Engineer: What stands out on this target's surface?

Analyst: A pair of neighbouring histidines, just ahead of a short proline-alanine-proline stretch. The target is a peptidylprolyl isomerase from Candidatus Competibacteraceae, possibly one domain of it. Enzymes of this kind speed the cis-trans isomerization of peptide bonds that precede proline.

Engineer: Here are the two chains, each numbered sequentially from its first residue. The binder is a nanobody.

Target: MPITVNGVEITAAAIRAEMQHHPAPSREIAEYAAKLALVAKELLLQEANRLGIAGGDGEERIAKLIERELGNSEDKPGQPRAVSQYLAKLLGRATIDGIDLLDADASLAR

Starting binder: QVQLQESGGGLVQPGGSLRLSCAASGDTSFIFTMGWYRQSPGKQRELVATIIRALSTDHVYSVKGRFTISRENAKNAWYLQMNSLKPEDTGVYYCHATSIFGHESWGQGTQVTVSS

A model of the two together, with the target as the first chain:
């Protein structure tokens, strides 16, 4: 069952490549961490594209997005909480299939 | 670039407790996984506990029930509470972070020694 973010597929190859960055007690946990990271990154990339943020690679575009949208916040820029809140906003507008975002602890406790 | 610094290690008797802290600095906005690893003499580094930031909630995994990883919102820090320590828990404990871009950072380690 493929993972899609607003219709854009997260490929099995991308997941396998990302897993090397998420050492974990089991392959299943590492795979889940990789899936979550790729979904988060895709949400941010899609928003950068929607807002016309150009130049550089995807990481650079995401950094520009965050500076633009959160850099003048009343709270301090760059705080992890601010980015998490921004991702939650993007998630609330997104259609995401092929992954369970709410129940990872239950699936891995076994 | 993210820099990580551990603190809280030391010498403790069996049955005792320690709380390790990891402070992150630099570009911490994109940290996605946070964890603790340990390395005993002659062994490979092994995962002890990790937090995966989900899009809506954190997912917390600990290999041993005696160890609990936590973080505070709005802080660039996470912690390892170690209870009921045993001599086999002796080793160097490292904090670790991975960004959503796949960039990994490691601390330099803090020694934990559990000895009579």

Analyst: The histidines are His21 and His22 of the target. Around them lie helices lined with small and greasy residues, such as Ala33, Leu36, Ala37 and Ala40, with Glu18, Lys41 and Glu59 adding charge. Nothing here is measured in a laboratory: the structures are predicted, and each effect is judged from the prediction model's own score for the interface. Each variant is built on the parent, the best design so far, and replaces it only if it is predicted to do better.

Engineer: Start in CDR3. Is p.His103Tyr a gain-of-affinity substitution?

Analyst: No, predicted affinity is essentially unchanged, so the parent stays. His103 hydrogen-bonds to the target's Glu59 and lies against it, and Tyr103 does both as well. Elsewhere, the binder's Thr98 loses its contacts with His21. Histidine and tyrosine are both polar aromatics, which probably makes them interchangeable here.

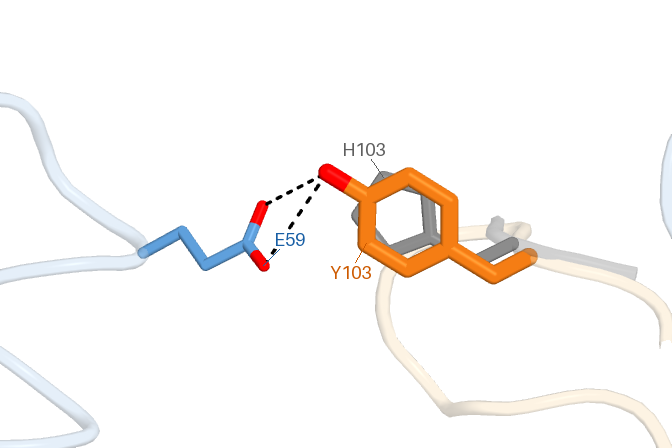
Close-up of p.His103Tyr beside target Glu59, with the old side chain in gray, the new one in orange and the target in blue. Dashes in these pictures mark polar contacts in a single prediction; the description keeps to bonds found in a majority of the models.

Engineer: How would p.Ile52Leu/p.Glu104Asp change the binder's engagement with the target?

Analyst: The model expects it to leave engagement about where it was, and neither edit is kept. In CDR2, Ile52 sits on the target's Ala33, and Leu52 reaches Leu36 too. In CDR3, Glu104 hydrogen-bonds to His21, while the shorter Asp104 has no lasting contact. A gain at one site may offset a loss at the other, but the pair can't be separated.

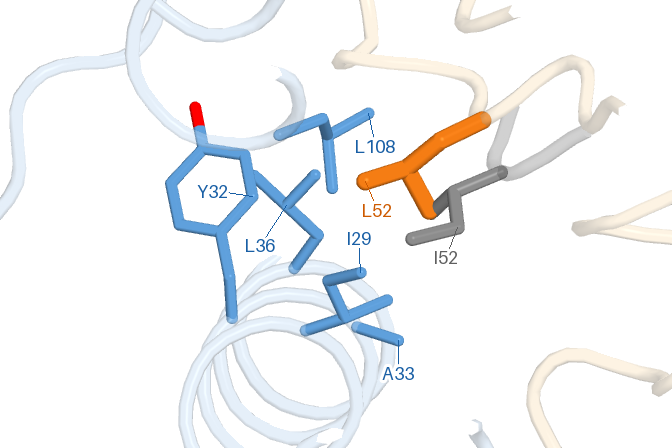
Close-up of p.Ile52Leu with target residues Ile29, Tyr32, Ala33, Leu36 and Leu108.

Engineer: Is the p.Ile100Gln variant predicted to bind the target more strongly?

Analyst: No, it appears comparable, and the parent remains. Ile100, in CDR3, only grazes the target's Glu18, Ala37, Lys41 and Leu44. Gln100 lies against Leu36, Ala37 and Ala40, but the whole binder is placed differently in this prediction. The two sets of contacts therefore aren't like for like, and they say little about glutamine in the original arrangement.

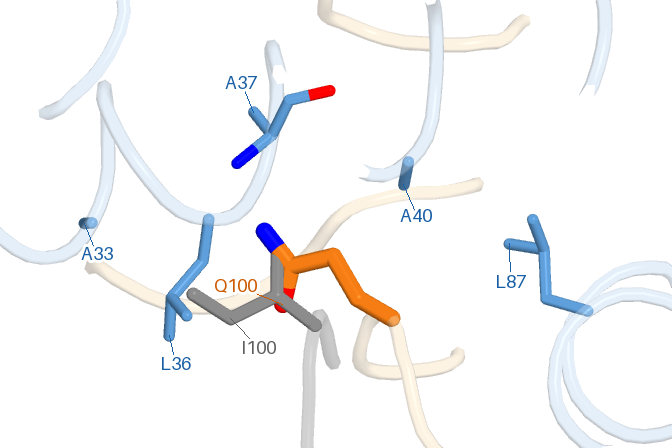
Close-up of p.Ile100Gln, the old binder laid onto the new pose, with target residues Ala33, Leu36, Ala37, Ala40 and Leu87.

Engineer: Does p.Ile52Leu/p.Thr98Ser improve the affinity of this binder for the target?

Analyst: No, affinity is predicted to hold steady, and the parent carries on unaltered. Leu52 covers Tyr32, Ala33 and Leu36, where Ile52 meets only Ala33. In CDR3, Ser98 keeps the side-chain hydrogen bond that Thr98 makes to the backbone of His21, but gives up its packing against His21 and His22. Serine lacks threonine's methyl group, which likely accounts for that lost packing.

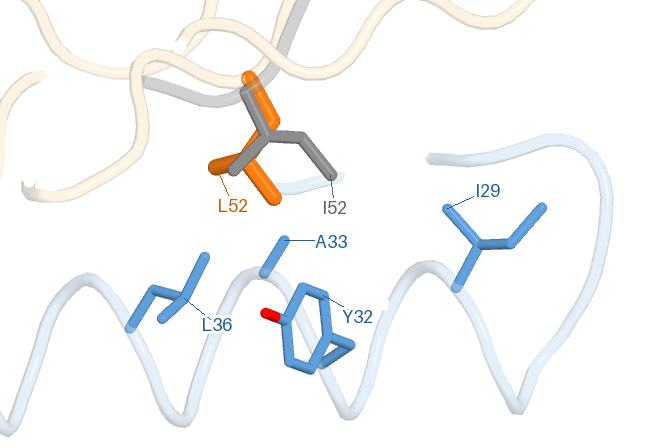
Close-up of p.Ile52Leu with target residues Ile29, Tyr32, Ala33 and Leu36.

Engineer: Is p.Ile52Asp a gain-of-affinity substitution?

Analyst: No, it is predicted to reduce affinity, so Ile52 stays. Asp52 merely skims His22 and Ala33 of the target. Around it, the binder's Phe32 loses Leu36, Arg53 loses its hydrogen bond to Ser84 and Leu55 loses Leu91, though Ala54 gains Leu36. The likely reason is that a charged side chain suits this greasy patch poorly.

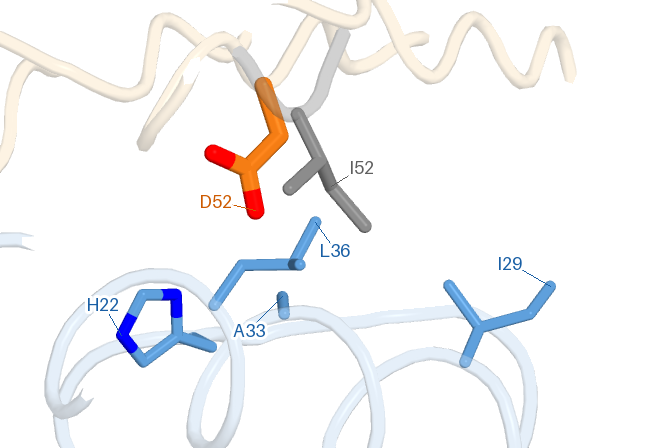
Close-up of p.Ile52Asp with target residues His22, Ile29, Ala33 and Leu36.

Engineer: How would p.Phe32Asn/p.Gly102Ser change engagement?

Analyst: It is predicted to strengthen engagement, and both edits enter the parent. In CDR1, Phe32 covers the target's His22, Leu36 and Ala37, while Asn32 keeps only Ala37. In CDR3, Gly102 offers a backbone hydrogen bond to His21; Ser102 instead hydrogen-bonds to Glu18 and rests on His21. Nearby, Phe30 gains Leu44, Ala54 gains Leu36 and Ile100 gains Ala37, while Leu55 loses Val39 and Asn76 loses Pro80. The new polar contact with Glu18 may help, but the edits came together, so neither can claim the gain.

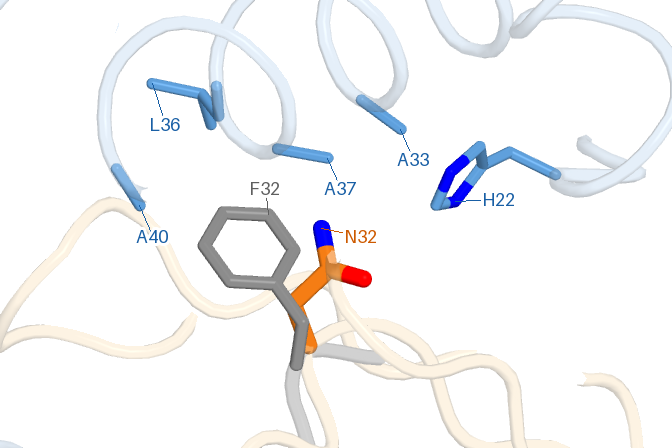
Close-up of p.Phe32Asn with target residues His22, Ala33, Leu36, Ala37 and Ala40.

Engineer: On that parent, is the p.Ser99Thr variant predicted to bind more strongly?

Analyst: No, it looks comparable, and Ser99 is retained. This CDR3 residue is at the edge of the interface: serine and threonine alike only brush the target's Glu18. With so little contact to alter, a small effect is unsurprising.

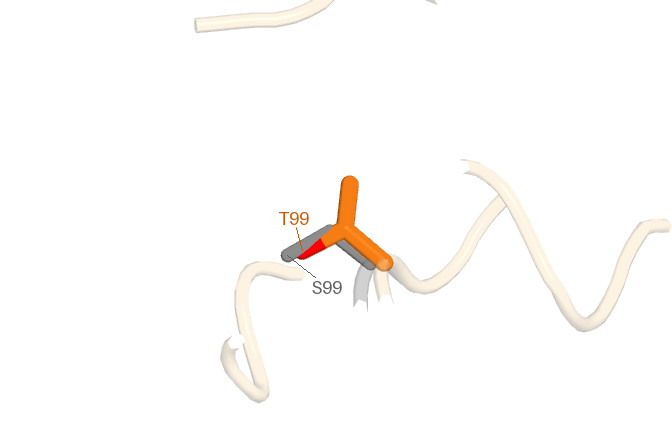
Close-up of p.Ser99Thr, where no target residue is close enough to be drawn.

Engineer: And does p.Thr33Asp/p.Ile100Val improve affinity?

Analyst: No, affinity is predicted to drop by a large margin, and the parent stands. Thr33, in CDR1, hydrogen-bonds to the target's His22, and so does Asp33. Ile100 now lies along Ala37, Ala40 and Lys41, whereas Val100 just grazes Lys41. Phe30 also loses Leu44, and Phe101 loses Lys41. The smaller valine probably fills less of the site, but the share owed to each edit is unknown.

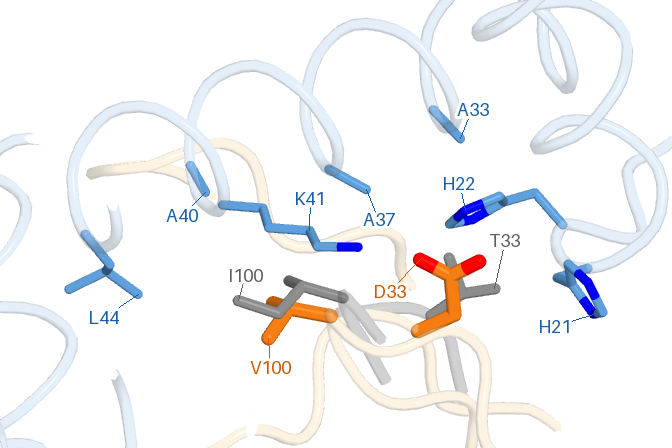
Close-up of p.Ile100Val and p.Thr33Asp with target residues His21, His22, Ala33, Ala37, Ala40, Lys41 and Leu44.

Engineer: Is p.Leu55Val/p.Ser56Phe a gain-of-affinity substitution?

Analyst: No, the predicted affinity barely differs, and neither edit is adopted. In CDR2, Leu55 rests on the target's Ala40, Leu91 and Leu101, and its backbone hydrogen-bonds to Ser84. Val55 covers Ala88 and Leu91 instead. Ser56 scarcely meets Ala88, while Phe56 sits squarely on it. Asn32 gains a hydrogen bond to His22, and Ala54 loses Leu36. The added aromatic surface may make up for the smaller valine.

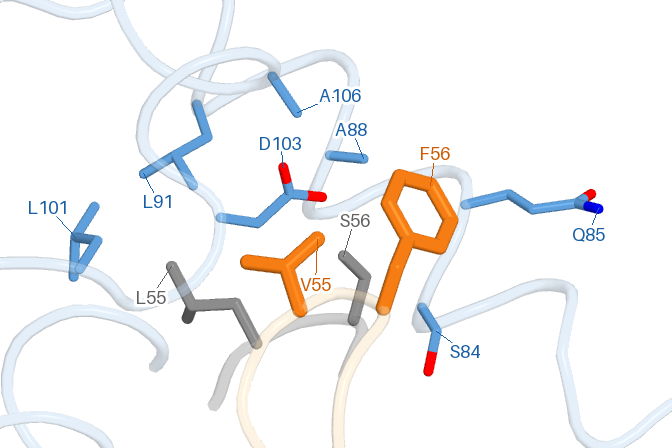
Close-up of p.Leu55Val and p.Ser56Phe with target residues Ser84, Gln85, Ala88, Leu91, Leu101, Asp103 and Ala106.

Engineer: How would p.Thr33Gln/p.Ser102Leu change engagement?

Analyst: It is predicted to weaken engagement severely, so both positions stay as they are in the parent. Gln33 keeps the hydrogen bond to the target's His22, packs against that residue and adds a bond to the backbone of Pro23. Leu102 touches Glu18 and His21 but loses serine's hydrogen bond to Glu18. Phe30 also loses Leu44, and Ile100 loses Ala37 and Ala40. Leucine cannot replace a side-chain hydrogen bond, which may contribute, but the pair leaves the cause open.

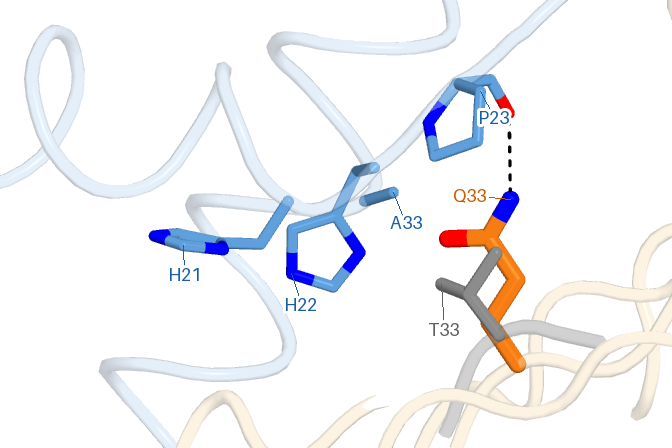
Close-up of p.Thr33Gln with target residues His21, His22, Pro23 and Ala33.

Engineer: Is the p.Asn32Tyr variant predicted to bind more strongly?

Analyst: No, it appears to bind more weakly, and Asn32 stays. Tyr32 makes more contacts of its own: it hydrogen-bonds to the backbone of the target's Leu36 and covers Leu36, Ala37 and Ala40, where Asn32 touches only Ala37. But Phe30 loses Leu44, and Ile100 loses Ala37 and Ala40. The bulky ring probably takes space that Ile100 was using.

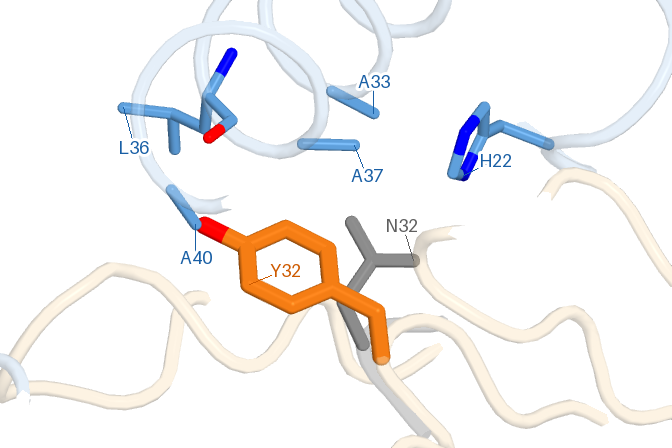
Close-up of p.Asn32Tyr with target residues His22, Ala33, Leu36, Ala37 and Ala40.

Engineer: Does p.Arg53Met improve affinity?

Analyst: Yes, affinity is predicted to improve, and Met53 joins the parent. In CDR2, Arg53 only brushes the target's Leu36, Pro80 and Ser84, and Met53 makes no lasting contact at all. Elsewhere, Asn32 gains His22, Thr50 gains Pro25 and Leu55 regains Val39. Those shifts accompany the gain, but nothing at position 53 itself explains it.

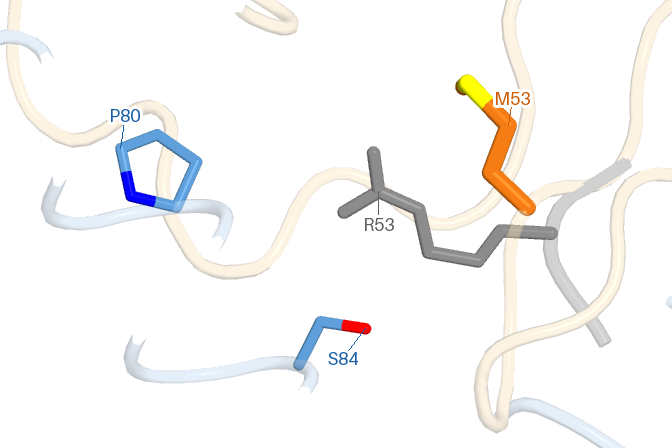
Close-up of p.Arg53Met with target residues Pro80 and Ser84.

Engineer: With Met53 in place, is p.Phe101Ile a gain-of-affinity substitution?

Analyst: No, it is predicted to reduce affinity greatly, so Phe101 remains. This CDR3 ring spans the target's Lys41, Glu59 and Ile62; Ile101 keeps only Glu59. Ser29 and Phe30 also lose Val83, and Asn32 loses His22. Isoleucine is smaller and has no aromatic ring, so it probably leaves part of the site uncovered.

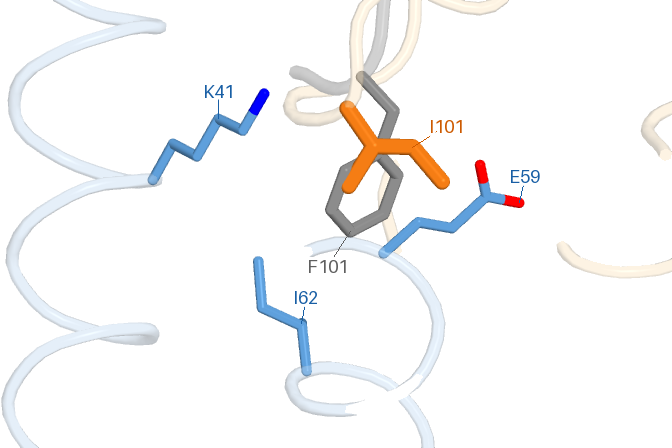
Close-up of p.Phe101Ile with target residues Lys41, Glu59 and Ile62.

Engineer: How would p.Gly26Ser change engagement?

Analyst: Engagement is predicted to stay much the same, and Gly26 is kept. This CDR1 residue only skims the target's Asp75, and Ser26 loses even that. His103 also stops packing against Glu59. Position 26 is probably too peripheral for a small polar side chain to matter.

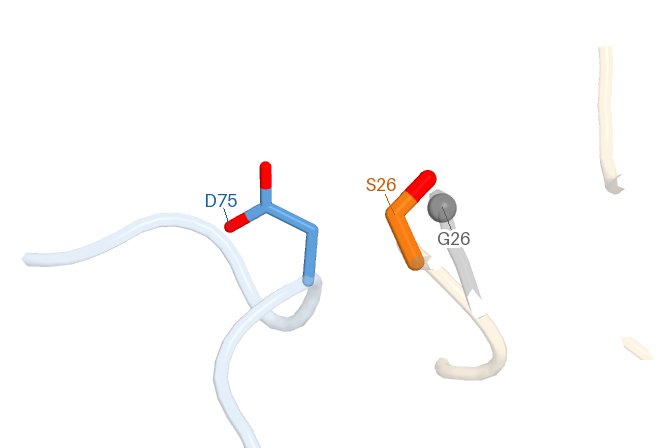
Close-up of p.Gly26Ser with target residue Asp75.

Engineer: Is the p.Ile100Val variant, now without a partner edit, predicted to bind more strongly?

Analyst: No, it appears to bind more weakly, and the parent keeps Ile100. Isoleucine presses against the target's Ala37, Ala40 and Lys41; valine merely brushes all three. Asn32 also loses a hydrogen bond to the backbone of Ala33. Valine is one carbon shorter, which likely loosens the fit. This suggests valine contributed to the earlier paired loss, though the parent has changed since then.

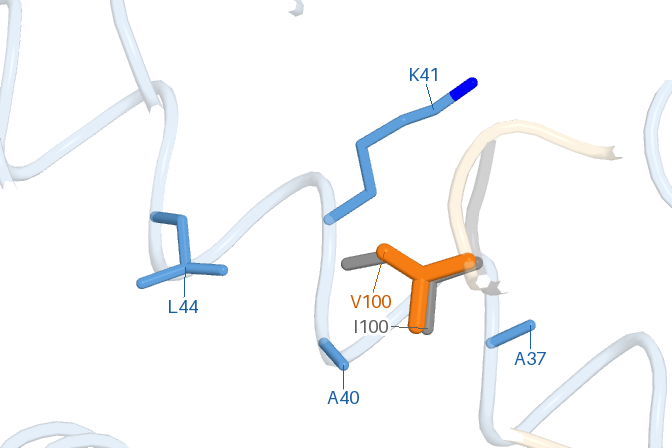
Close-up of p.Ile100Val with target residues Ala37, Ala40, Lys41 and Leu44.

Engineer: Does p.Ala54Gly improve affinity?

Analyst: Yes, affinity is predicted to improve, and Gly54 enters the parent. Ala54, in CDR2, rests on the target's Leu36, while Gly54 only grazes it. Contact is lost at the edited site and none is gained elsewhere, so the contacts don't account for this result.

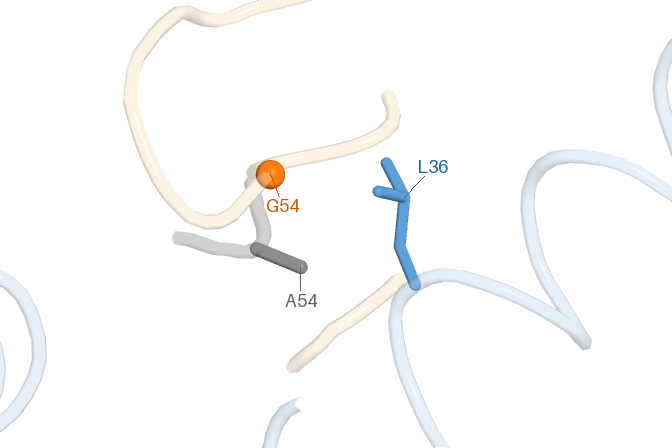
Close-up of p.Ala54Gly with target residue Leu36.

Engineer: Is p.Phe101Trp a gain-of-affinity substitution?

Analyst: No, it is predicted to reduce affinity, and the parent holds. Trp101 keeps all of phenylalanine's partners on the target, Lys41, Glu59 and Ile62, and adds Gly58. The contact list therefore doesn't explain the loss. Tryptophan's larger size may fit less comfortably.

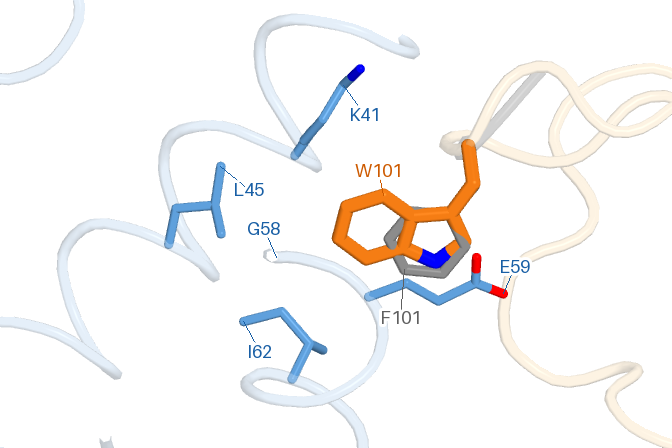
Close-up of p.Phe101Trp with target residues Lys41, Leu45, Gly58, Glu59 and Ile62.

Engineer: How would p.Leu55Phe/p.Phe101Tyr change engagement?

Analyst: It is predicted to weaken engagement, so neither edit is kept. Leu55 meets the target's Val39, Ala40, Leu91 and Leu101; Phe55 keeps these and adds Leu36, Leu43 and Leu87. Tyr101 retains Glu59 and Ile62 but loses Lys41. Ser29 loses Val83, Asn32 loses His22 and Ile100 loses Ala40. The larger ring at position 55 may disturb its neighbours, but the two edits can't be told apart.

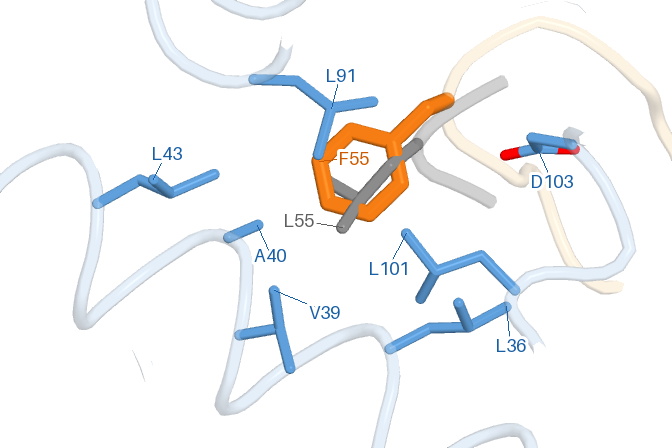
Close-up of p.Leu55Phe with target residues Leu36, Val39, Ala40, Leu43, Leu91, Leu101 and Asp103.

Engineer: Is the p.Ile52Leu/p.Leu55Tyr variant predicted to bind more strongly?

Analyst: No, it appears to bind more weakly, and the parent is unchanged. Leu52 again adds Leu36 to Ala33. Tyr55 hydrogen-bonds to the backbone of the target's Leu36 and Ala40, keeps leucine's partners and gains Leu87. Against that, Ser29 loses Val83 and His96 loses Pro23. More local contact comes with a poorer prediction, and the contacts don't settle which edit is responsible.

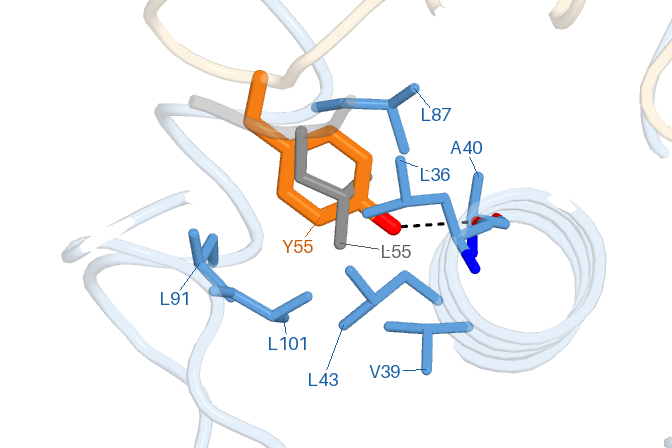
Close-up of p.Leu55Tyr with target residues Leu36, Val39, Ala40, Leu43, Leu87, Leu91 and Leu101.

Engineer: Which design is best overall, and how does it compare with the start?

Analyst: The best is the parent carrying p.Phe32Asn/p.Gly102Ser/p.Arg53Met/p.Ala54Gly. It is predicted to bind far better than the starting design, and the model is confident in its interface. Whether it truly binds is unknown.

Final binder: QVQLQESGGGLVQPGGSLRLSCAASGDTSFINTMGWYRQSPGKQRELVATIIMGLSTDHVYSVKGRFTISRENAKNAWYLQMNSLKPEDTGVYYCHATSIFSHESWGQGTQVTVSS

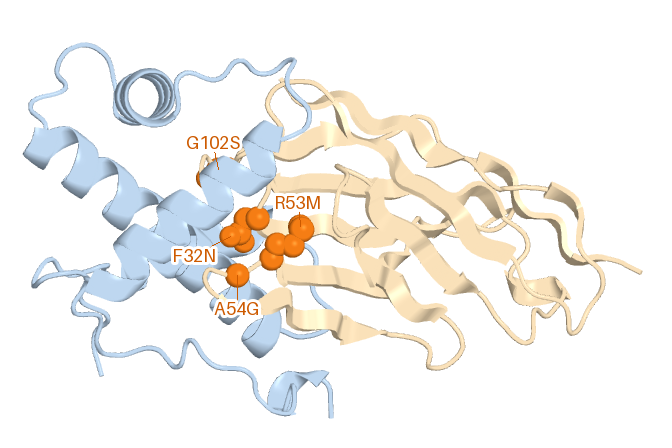
The whole final complex, target in pale blue and binder in pale orange, with the side chains that differ from the start as orange spheres.

Engineer: So what does this target want from a binder?

Analyst: Above all, the predictions favor phenylalanine at 101, against the target's Lys41, Glu59 and Ile62. Isoleucine there is much worse and tryptophan is worse; tyrosine was tried only alongside another edit. At 100, they favor isoleucine over valine against Ala37, Ala40 and Lys41, while glutamine remains unclear because its pose differed.

Position 52 calls for a greasy side chain beside Ala33. Aspartate is costly, and leucine was level in two pairs and worse in a third. Leucine at 55 suits Val39, Ala40, Leu91 and Leu101, though every alternative there came with a partner edit.

Around the histidines, polar side chains look useful. Thr98 bonds to the backbone of His21, Thr33 to His22 and Ser102 to Glu18, but the evidence at 33 and 102 comes only from pairs. Asparagine at 32 is favored over tyrosine, and His103 can give way to tyrosine beside Glu59. Met53 and Gly54 are favored without a clear reason from contacts.

What to avoid, on these predictions, is an acid at 52, a trimmed side chain at 100, a lost ring at 101, and bulk at 32 that crowds its neighbours. Extra contacts at one residue are no guarantee of a better interface.